# Shaping a helical minibinder against a sigma factor

How does a small helical protein hold a surface where greasy patches lie among charged side chains? It must cover the nonpolar groups without stranding a charge away from water. That is the problem posed by this site on the RNA polymerase sigma-24 subunit (ECF subfamily) from Thioalkalivibrio.

Target sequence: MATWFAQRRLRQKVCDLRPQMYRMAFAWCHDAALADDLVQEAMMKALTRLKSLQDESALKAWVFRIMTNCYRDWGRRQKDTVDVDSMELPCEDCPEMQTERNRMVSDVHRAMAQLSADHRQVVSLVDLEGFAYAEVSEVLDVPIGTVMSRLSRARAQLKKVLLEQQADQGQAADGPHLQVVRNRHG

Starting binder, 67 residues: SREERKRRMEEELRAWVERVRARAERAVREAAERGASGEEVEEERLLARFLVPAAPVIARAMLERLQ

A model of the two together, with the target as the first chain:
């Protein structure tokens, strides 16, 4: 069995997934340091366990499953305070573009932070990365019907959050949705 | 090389941002063609208005890590 060369090729394929892994991890966390940690942990686990992979055509879904498990384990141990306040600051080379980018970065981060981890994952996999529902089912290790229902709920929640942001910016008089008045003191 | 990896990352991110935009815009068009209610089409537009800028926000954060 000449598996050494095959394993070396698979290791390179895992490394080639790094950019896509970072995109997803950052979409979940909006924290570059945490995203780096998640990707590093997932890469380590994937490379260490690579010999157990039975079907090379499943490599991508298998690697992403490892990363989603890392994220879920991290989230299980954390409080719900990792959100808007950990947002990265944009470049300062163009003040007007900086102001618009700052508003867009804040709106995007705030909306994603209001989703549960499960909802962020399905939105990121489907709407940002374009995974087919069957691929998401493999990545998240849930039935495809669960993928579809979870995505529907996640999109509904996201739309609700976005409508509330829009009403706040348009001086809505219907009553504040109060997310910006969390009254945090520290 | 570091410069080559940066160029590959920039190309990959640009292509990814365009894929997100195209998918989001297609979803709005398909809802309209399906005869969805005006409210449903507007909800799809709202989602697209989030997704389209979300991709470049993420892409920029990744590229800043490569500097």
């Amino acid at each position: 069995m000449a598996t050494w060369f095959a394993q070396r090729r698979l290791r390179q394929k895992v490394c080639d997934l790094r950019p896509q892994m970072y995109r997803m991890a950052f979409a979940w966390c909006h924290d570059a340091a945490l995203a780096d940690d998640l990707v590093q942990e997932a890469m380590m686990k994937a490379l260490t366990r690579l010999k157990s992979l039975q079907d090379e055509s499943a490599l991508k879904a298998w690697v992403f499953r490892i990363m989603t498990n890392c994220y879920r384990d991290w989230g299980r141990r954390q409080k719900d305070t990792v959100d808007v306040d950990s947002m990265e600051l944009p470049c300062e080379d163009c003040p007007e573009m900086q102001t618009e980018r700052n508003r867009m970065v804040s709106d995007v981060h705030r909306a994603m932070a209001q989703l549960s981890a499960d909802h962020r994952q399905v939105v990121s996999l489907v709407d940002l990365e374009g995974f087919a529902y069957a691929e998401v089912s493999e990545v998240l290790d849930v039935p495809i019907g669960t993928v579809m229902s979870r995505l529907s709920r996640a999109r509904a929640q996201l739309k609700k959050v976005l409508l509330e942001q829009q009403a706040d910016q348009g001086q809505a008089a219907d009553g504040p949705h109060l997310q910006v008045v969390r009254n945090r003191h520290g | 090389s570091r410069e080559e990896r940066k160029r590959r990352m920039e190309e990959e991110l640009r292509a990814w941002v365009e894929r997100v935009r195209a998918r989001a815009e297609r979803a709005v068009r398909e809802a309209a063609e399906r005869g969805a209610s005006g409210e449903e089409v507007e909800e799809e537009r709202l989602l697209a208005r989030f997704l389209v800028p979300a991709a470049p926000v993420i892409a920029r954060a990744m590229l800043e890590r490569l500097q």

All structures and outcomes here come from computation, and none from experiment. Each variant is compared with the parent sequence, the best design so far. Edited residues always belong to the binder, and the partners they touch belong to the target.

## R5→G + A61→P + M62→K

Q: R5, in helix 1, has no lasting target contact. In helix 2, A61 rests on F26, and M62 lies against P19, Y22 and target R23. How do these edits fare?

A: The variant is favored by the calculation and becomes the parent sequence. G5 stays uninvolved, P61 touches F26 and A32, and K62 keeps Y22 while forming a salt bridge with D36. The new contacts may help, but no edit can be credited alone.

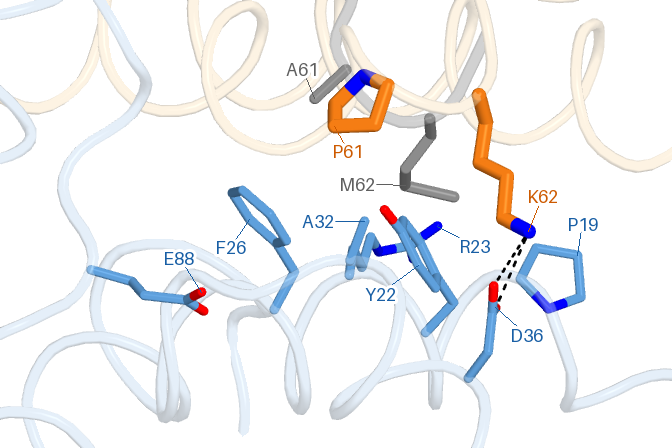
M62→K and A61→P near target Y22, F26, A32 and D36, with old side chains gray, new ones orange and target residues blue. The close-ups each come from a single predicted structure, whose polar contacts are dashed; the description keeps to bonds found in a majority of the models.

## R19→E + E43→A + I58→K

Q: Binder R19 sits near the like charge of target R23, E43 pairs with K159, and I58 nestles against target R23, F26 and A27. What happens when charges change at all three?

A: The calculation strongly disfavors the variant, which has no reliable pose. Lysine probably suits the nonpolar seat of I58 poorly, though losing the E43 salt bridge may also matter.

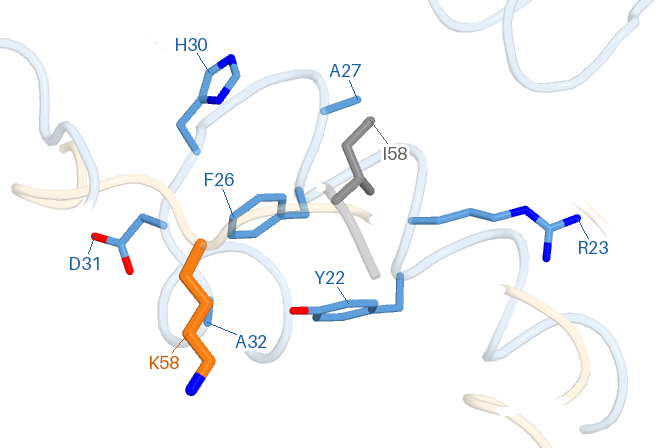
I58→K, overlaid on the parent's pose, near target R23, F26 and A27.

## R23→Q + L46→D + I58→M

Q: Binder R23 hydrogen-bonds to the L128 backbone, L46 lies on K159, L162 and L163, and I58 meets target R23, F26 and A27. What do you expect?

A: This variant is heavily disfavored, and its placement is uncertain. A carboxylate against leucines is a plausible cause, but the effects of Q23 and M58 cannot be separated from it.

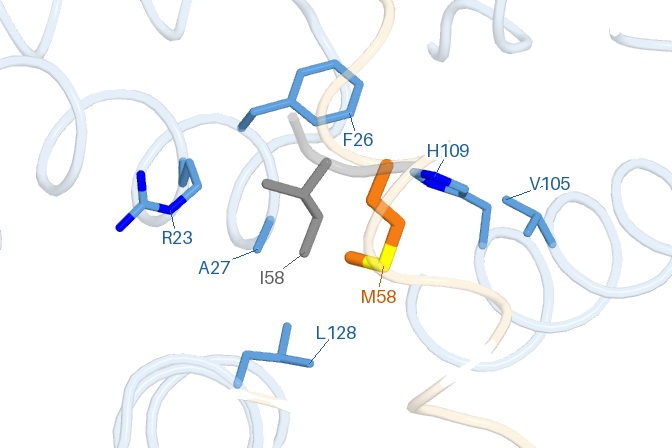
I58→M beside target R23, F26 and A27.

## P53→Q + K62→Q

Q: In helix 2, P53 contacts M104 and V108, while K62 touches Y22 and pairs with D36. How do glutamines compare?

A: The calculation favors them, and both enter the parent sequence. Q53 only grazes M104 and V108. Q62 keeps Y22 and trades the salt bridge for a hydrogen bond to the P19 backbone. Elsewhere, binder W16 bonds to E129 and binder E44 pairs with K159. Removing a proline may let the helix settle better.

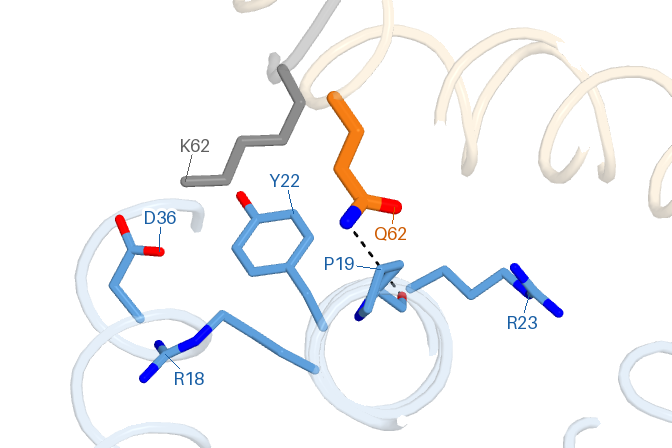
K62→Q among target P19, Y22, R23 and D36.

## E12→Q + E43→D

Q: E12, in helix 1, forms a salt bridge with target R23, and E43, in helix 2, leans on K159. What follows from neutralizing one and shortening the other?

A: The result is about even, so the parent stays. Q12 merely brushes P19, while D43 still meets K159. The E12 salt bridge appears dispensable.

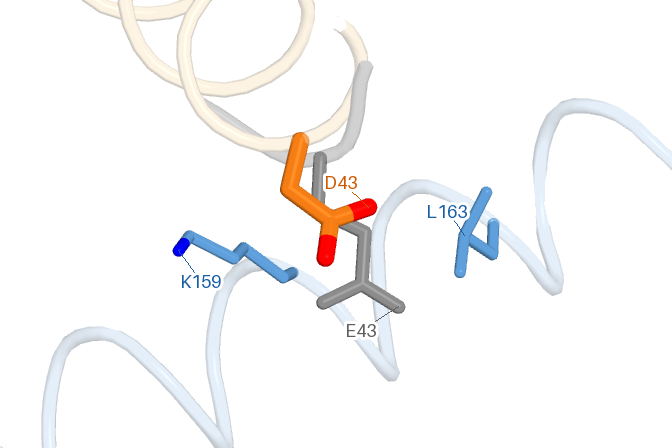
E43→D near target K159 and L163.

## W16→Y + R60→G

Q: W16, in helix 1, lies against target R23 and L128, hydrogen-bonding to the L128 backbone and to E129. R60 skims R101, N102 and V105. How do smaller residues do?

A: The calculation has no real preference. Y16 keeps the packing and the backbone bond, while G60 loses touch with the target. Tyrosine, another ring with a hydrogen-bond donor, seems an adequate substitute.

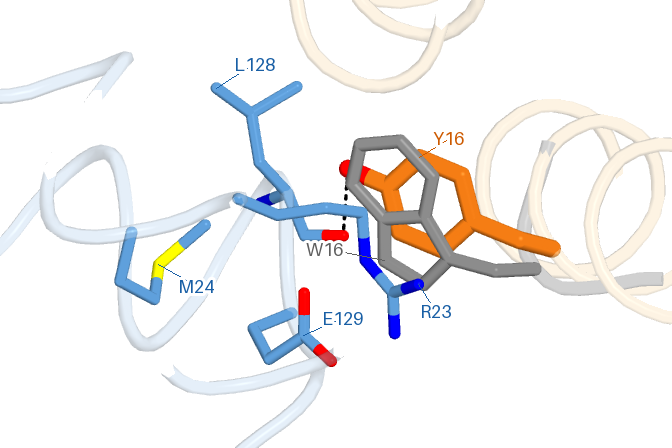
W16→Y near target R23, L128 and E129.

## E43→D + F50→L

Q: E43 rests on K159, and F50, in helix 2, fills a hollow formed by V108, A111, M112, L158 and L162. What is the effect of shortening both?

A: The variant is disfavored by the calculation. D43 keeps K159, but L50 no longer reaches M112, and binder R23 loses its bond to L128. Looser filling of the hollow may contribute, although the cost could belong to the combination.

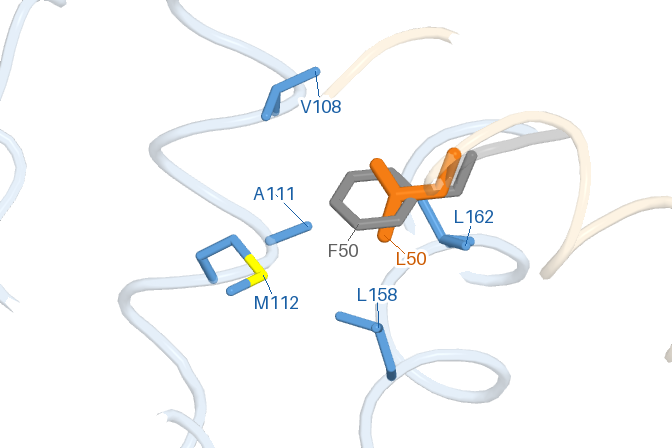
F50→L among target V108, A111, M112, L158 and L162.

## W16→Y + E44→Q + P61→A

Q: W16 bonds to L128 and E129, E44 pairs with K159, and P61 touches Y22 and F26. Where does this combination land?

A: It comes out level with the parent. Y16 lies on target R23 and bonds to E129, Q44 hardly reaches K159, and A61 retains F26. The E44 salt bridge does not appear essential.

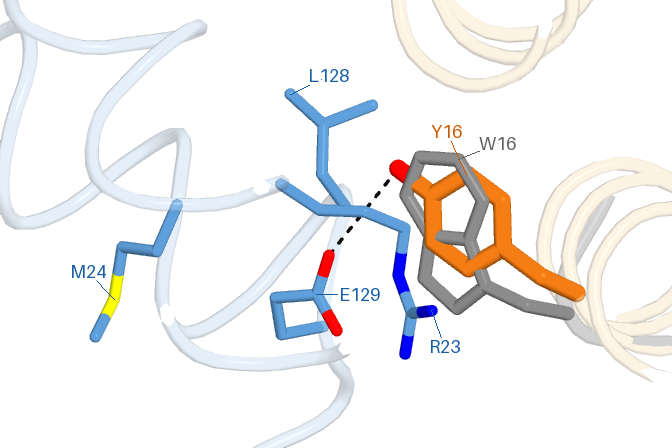
W16→Y with target R23, M24, L128 and E129.

## M9→V + R23→F

Q: Along helix 1, M9 touches P19, and binder R23 donates hydrogen bonds to the backbone of D127 and L128. What do valine and phenylalanine bring?

A: The variant is neither favored nor disfavored. V9 keeps P19, while F23 just skirts D127. Those backbone bonds may add little, perhaps because water can replace them.

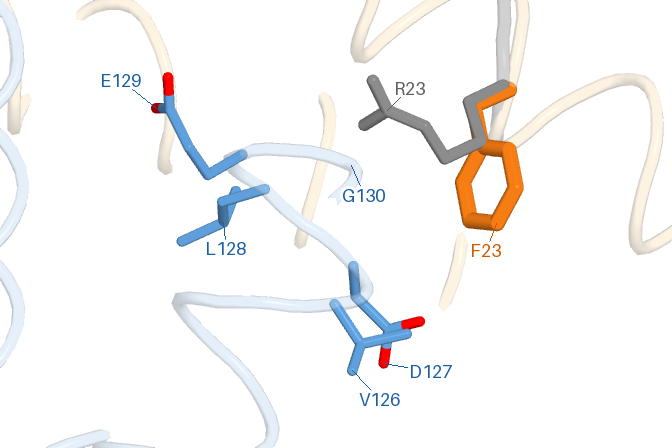
Binder R23→F beside target D127, L128 and G130.

## W16→Y + P61→A + L66→V

Q: W16 sits against target R23, L128 and E129, P61 meets Y22 and F26, and L66 makes no regular contact. What is the verdict?

A: The calculation sees little difference. Y16 bonds to E129, A61 stays on F26, and V66 remains off the interface. Small gains and losses elsewhere may cancel.

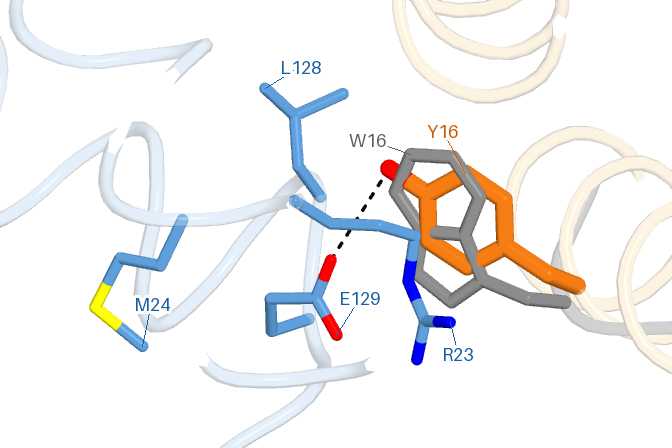
W16→Y facing target R23, L128 and E129.

## E44→D + A54→I

Q: In helix 2, E44 pairs with K159 and A54 sits against V108. How does a shorter acid with a larger hydrophobe fare?

A: The calculation disfavors the pair. D44 preserves the salt bridge, and I54 reaches M112 and L128 as well as V108. Added contact need not mean better fit: isoleucine may crowd a space suited to alanine.

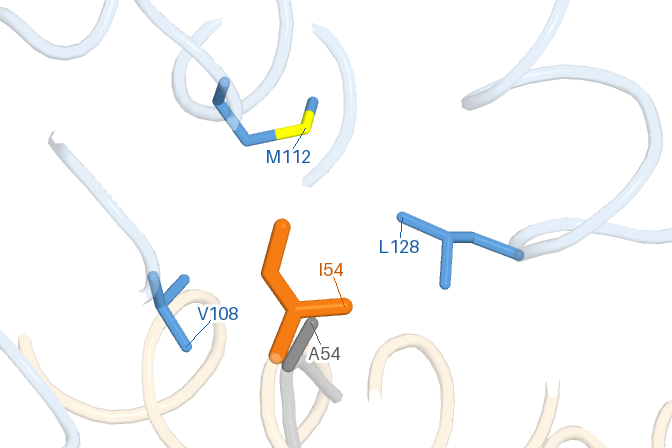
A54→I among target V108, M112 and L128.

## F50→Y + R60→Q

Q: F50 occupies the hollow between V108 and L162, and R60 lightly touches R101, N102 and V105. What comes of adding a hydroxyl and removing a charge?

A: Essentially nothing changes in the outcome. Y50 keeps the ring's packing and bonds to the V108 backbone, while Q60 grazes R101. The new bond may just repay the cost of burying the hydroxyl.

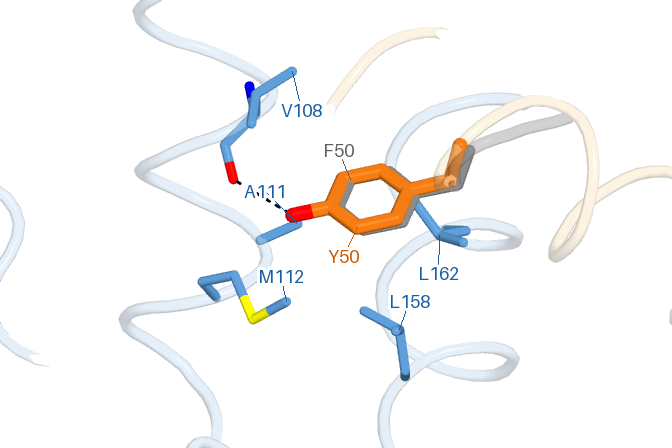
F50→Y with target V108, A111, M112, L158 and L162.

## E12→D + E44→D

Q: E12 pairs with target R23, and E44 with K159. What if both acids are shortened?

A: It is roughly a tie. D12 loses contact, while D44 keeps its salt bridge. This tolerance of D44 points toward I54 as the likelier problem in E44→D + A54→I.

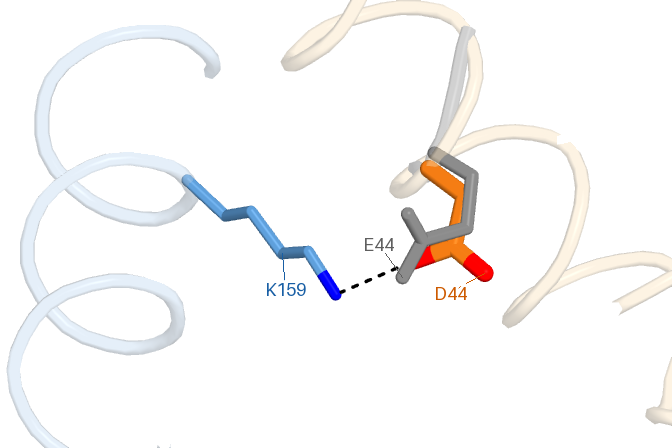
E44→D beside target K159.

## P56→Q + P61→A

Q: P56 has no persistent target contact, and P61 touches Y22 and F26. What happens when helix 2 loses both prolines?

A: The variant is favored by the calculation and takes over as the parent sequence. Q56 brushes M104 and A61 keeps F26, which explains little. A more regular helix is a possible reason. Earlier variants carrying A61 were neutral, which hints at Q56 without isolating it.

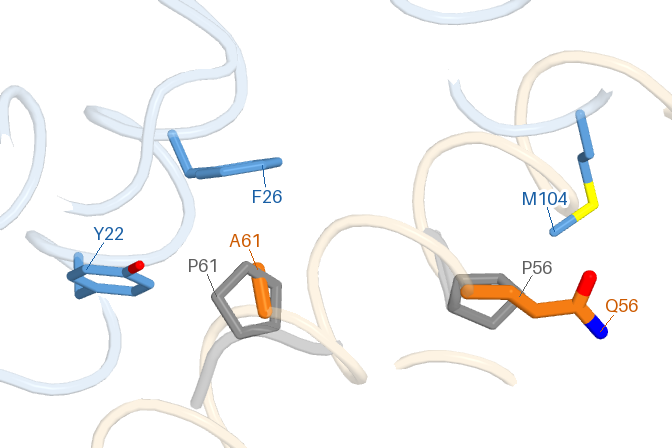
P61→A and P56→Q near target Y22, F26 and M104.

## L46→V + F50→L

Q: L46 lies on L162 and L163, and F50 fills the neighboring hollow. How do smaller hydrophobes compare?

A: The calculation rates them about equal to the parent. V46 keeps both leucines, and L50 again misses M112. Leucine at 50 is therefore tolerable in some settings, and losing M112 cannot by itself explain the earlier setback.

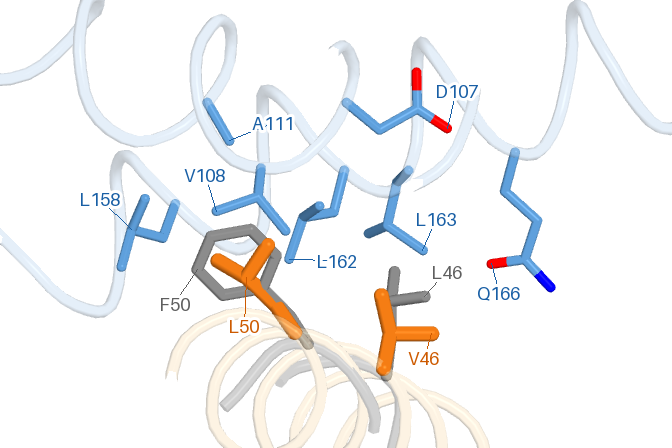
F50→L and L46→V near target V108, A111, L158, L162 and L163.

## R60→L + Q62→M

Q: R60 sits near the like charge of R101, while Q62 touches Y22 and bonds to the P19 backbone. What do nonpolar replacements do?

A: Neither sequence is clearly favored. L60 rests on R101, and M62 spreads over P19, Y22, target R23 and F26. Broader packing may offset the lost hydrogen bond.

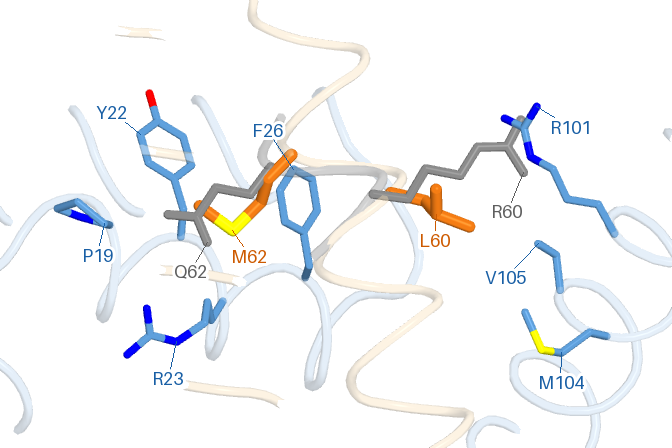
Q62→M and R60→L near target P19, Y22, R23, F26 and R101.

## R23→H + F50→Y + A55→L

Q: Binder R23 bonds to the D127 backbone, F50 sits in its hollow, and A55, in helix 2, scarcely touches L128. What is your guess?

A: The variant is strongly disfavored by the calculation. H23 loses contact, Y50 bonds to the backbone of V108 and M112, and L55 presses on L128. Binder W16 also loses its bond to E129. Since Y50 and the loss of arginine at 23 were each tolerated before, crowding by L55 is a reasonable but unproven suspect.

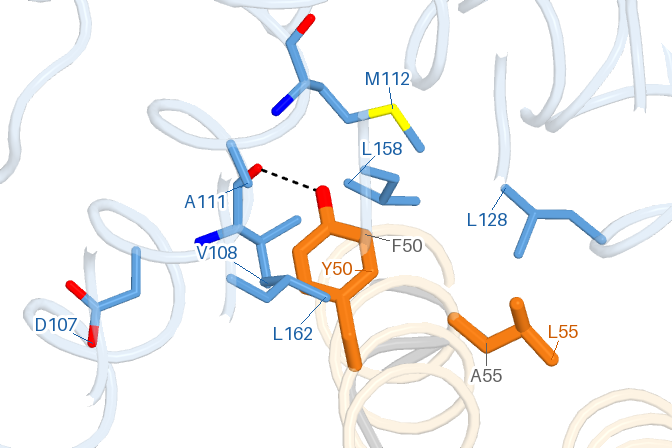
F50→Y and A55→L near target V108, M112 and L128.

## What this target wants

The best design overall comes from P56→Q + P61→A. It differs from the start by R5→G + P53→Q + P56→Q + M62→Q, and the calculation strongly favors it over that start, with a confidently predicted interface.

Final sequence: SREEGKRRMEEELRAWVERVRARAERAVREAAERGASGEEVEEERLLARFLVQAAQVIARAQLERLQ

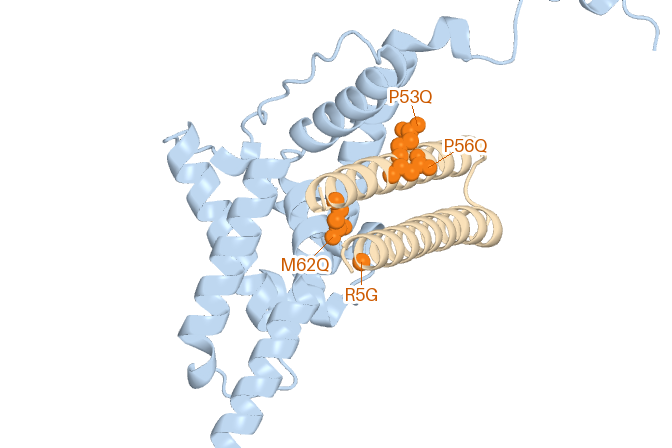
The final complex, with the target pale blue, the binder pale orange and side chains that differ from the start as orange spheres.

The predictions favor a nonpolar face on binder helix 2. L46 and L47 cover the target helix bearing L158 and L162, an aromatic ring at 50 fills the adjoining hollow most fully, and L51 meets L128. V57 rests on M104, V105 and V108, while I58 and A61 meet F26. On helix 1, position 16 suits tryptophan or tyrosine, which can both pack and donate a hydrogen bond near L128 and E129.

At the rim, binder Q62 bonds to the P19 backbone, though methionine appears to serve too, and binder E44 and R65 pair with target K159 and D36. The charges at binder positions 12, 23, 44 and 60 seem negotiable. Although each inference rests on combined edits, the predictions favor glutamine over proline at binder positions 53 and 56, and argue against charges at 46 and 58 and against bulk at 54 and 55.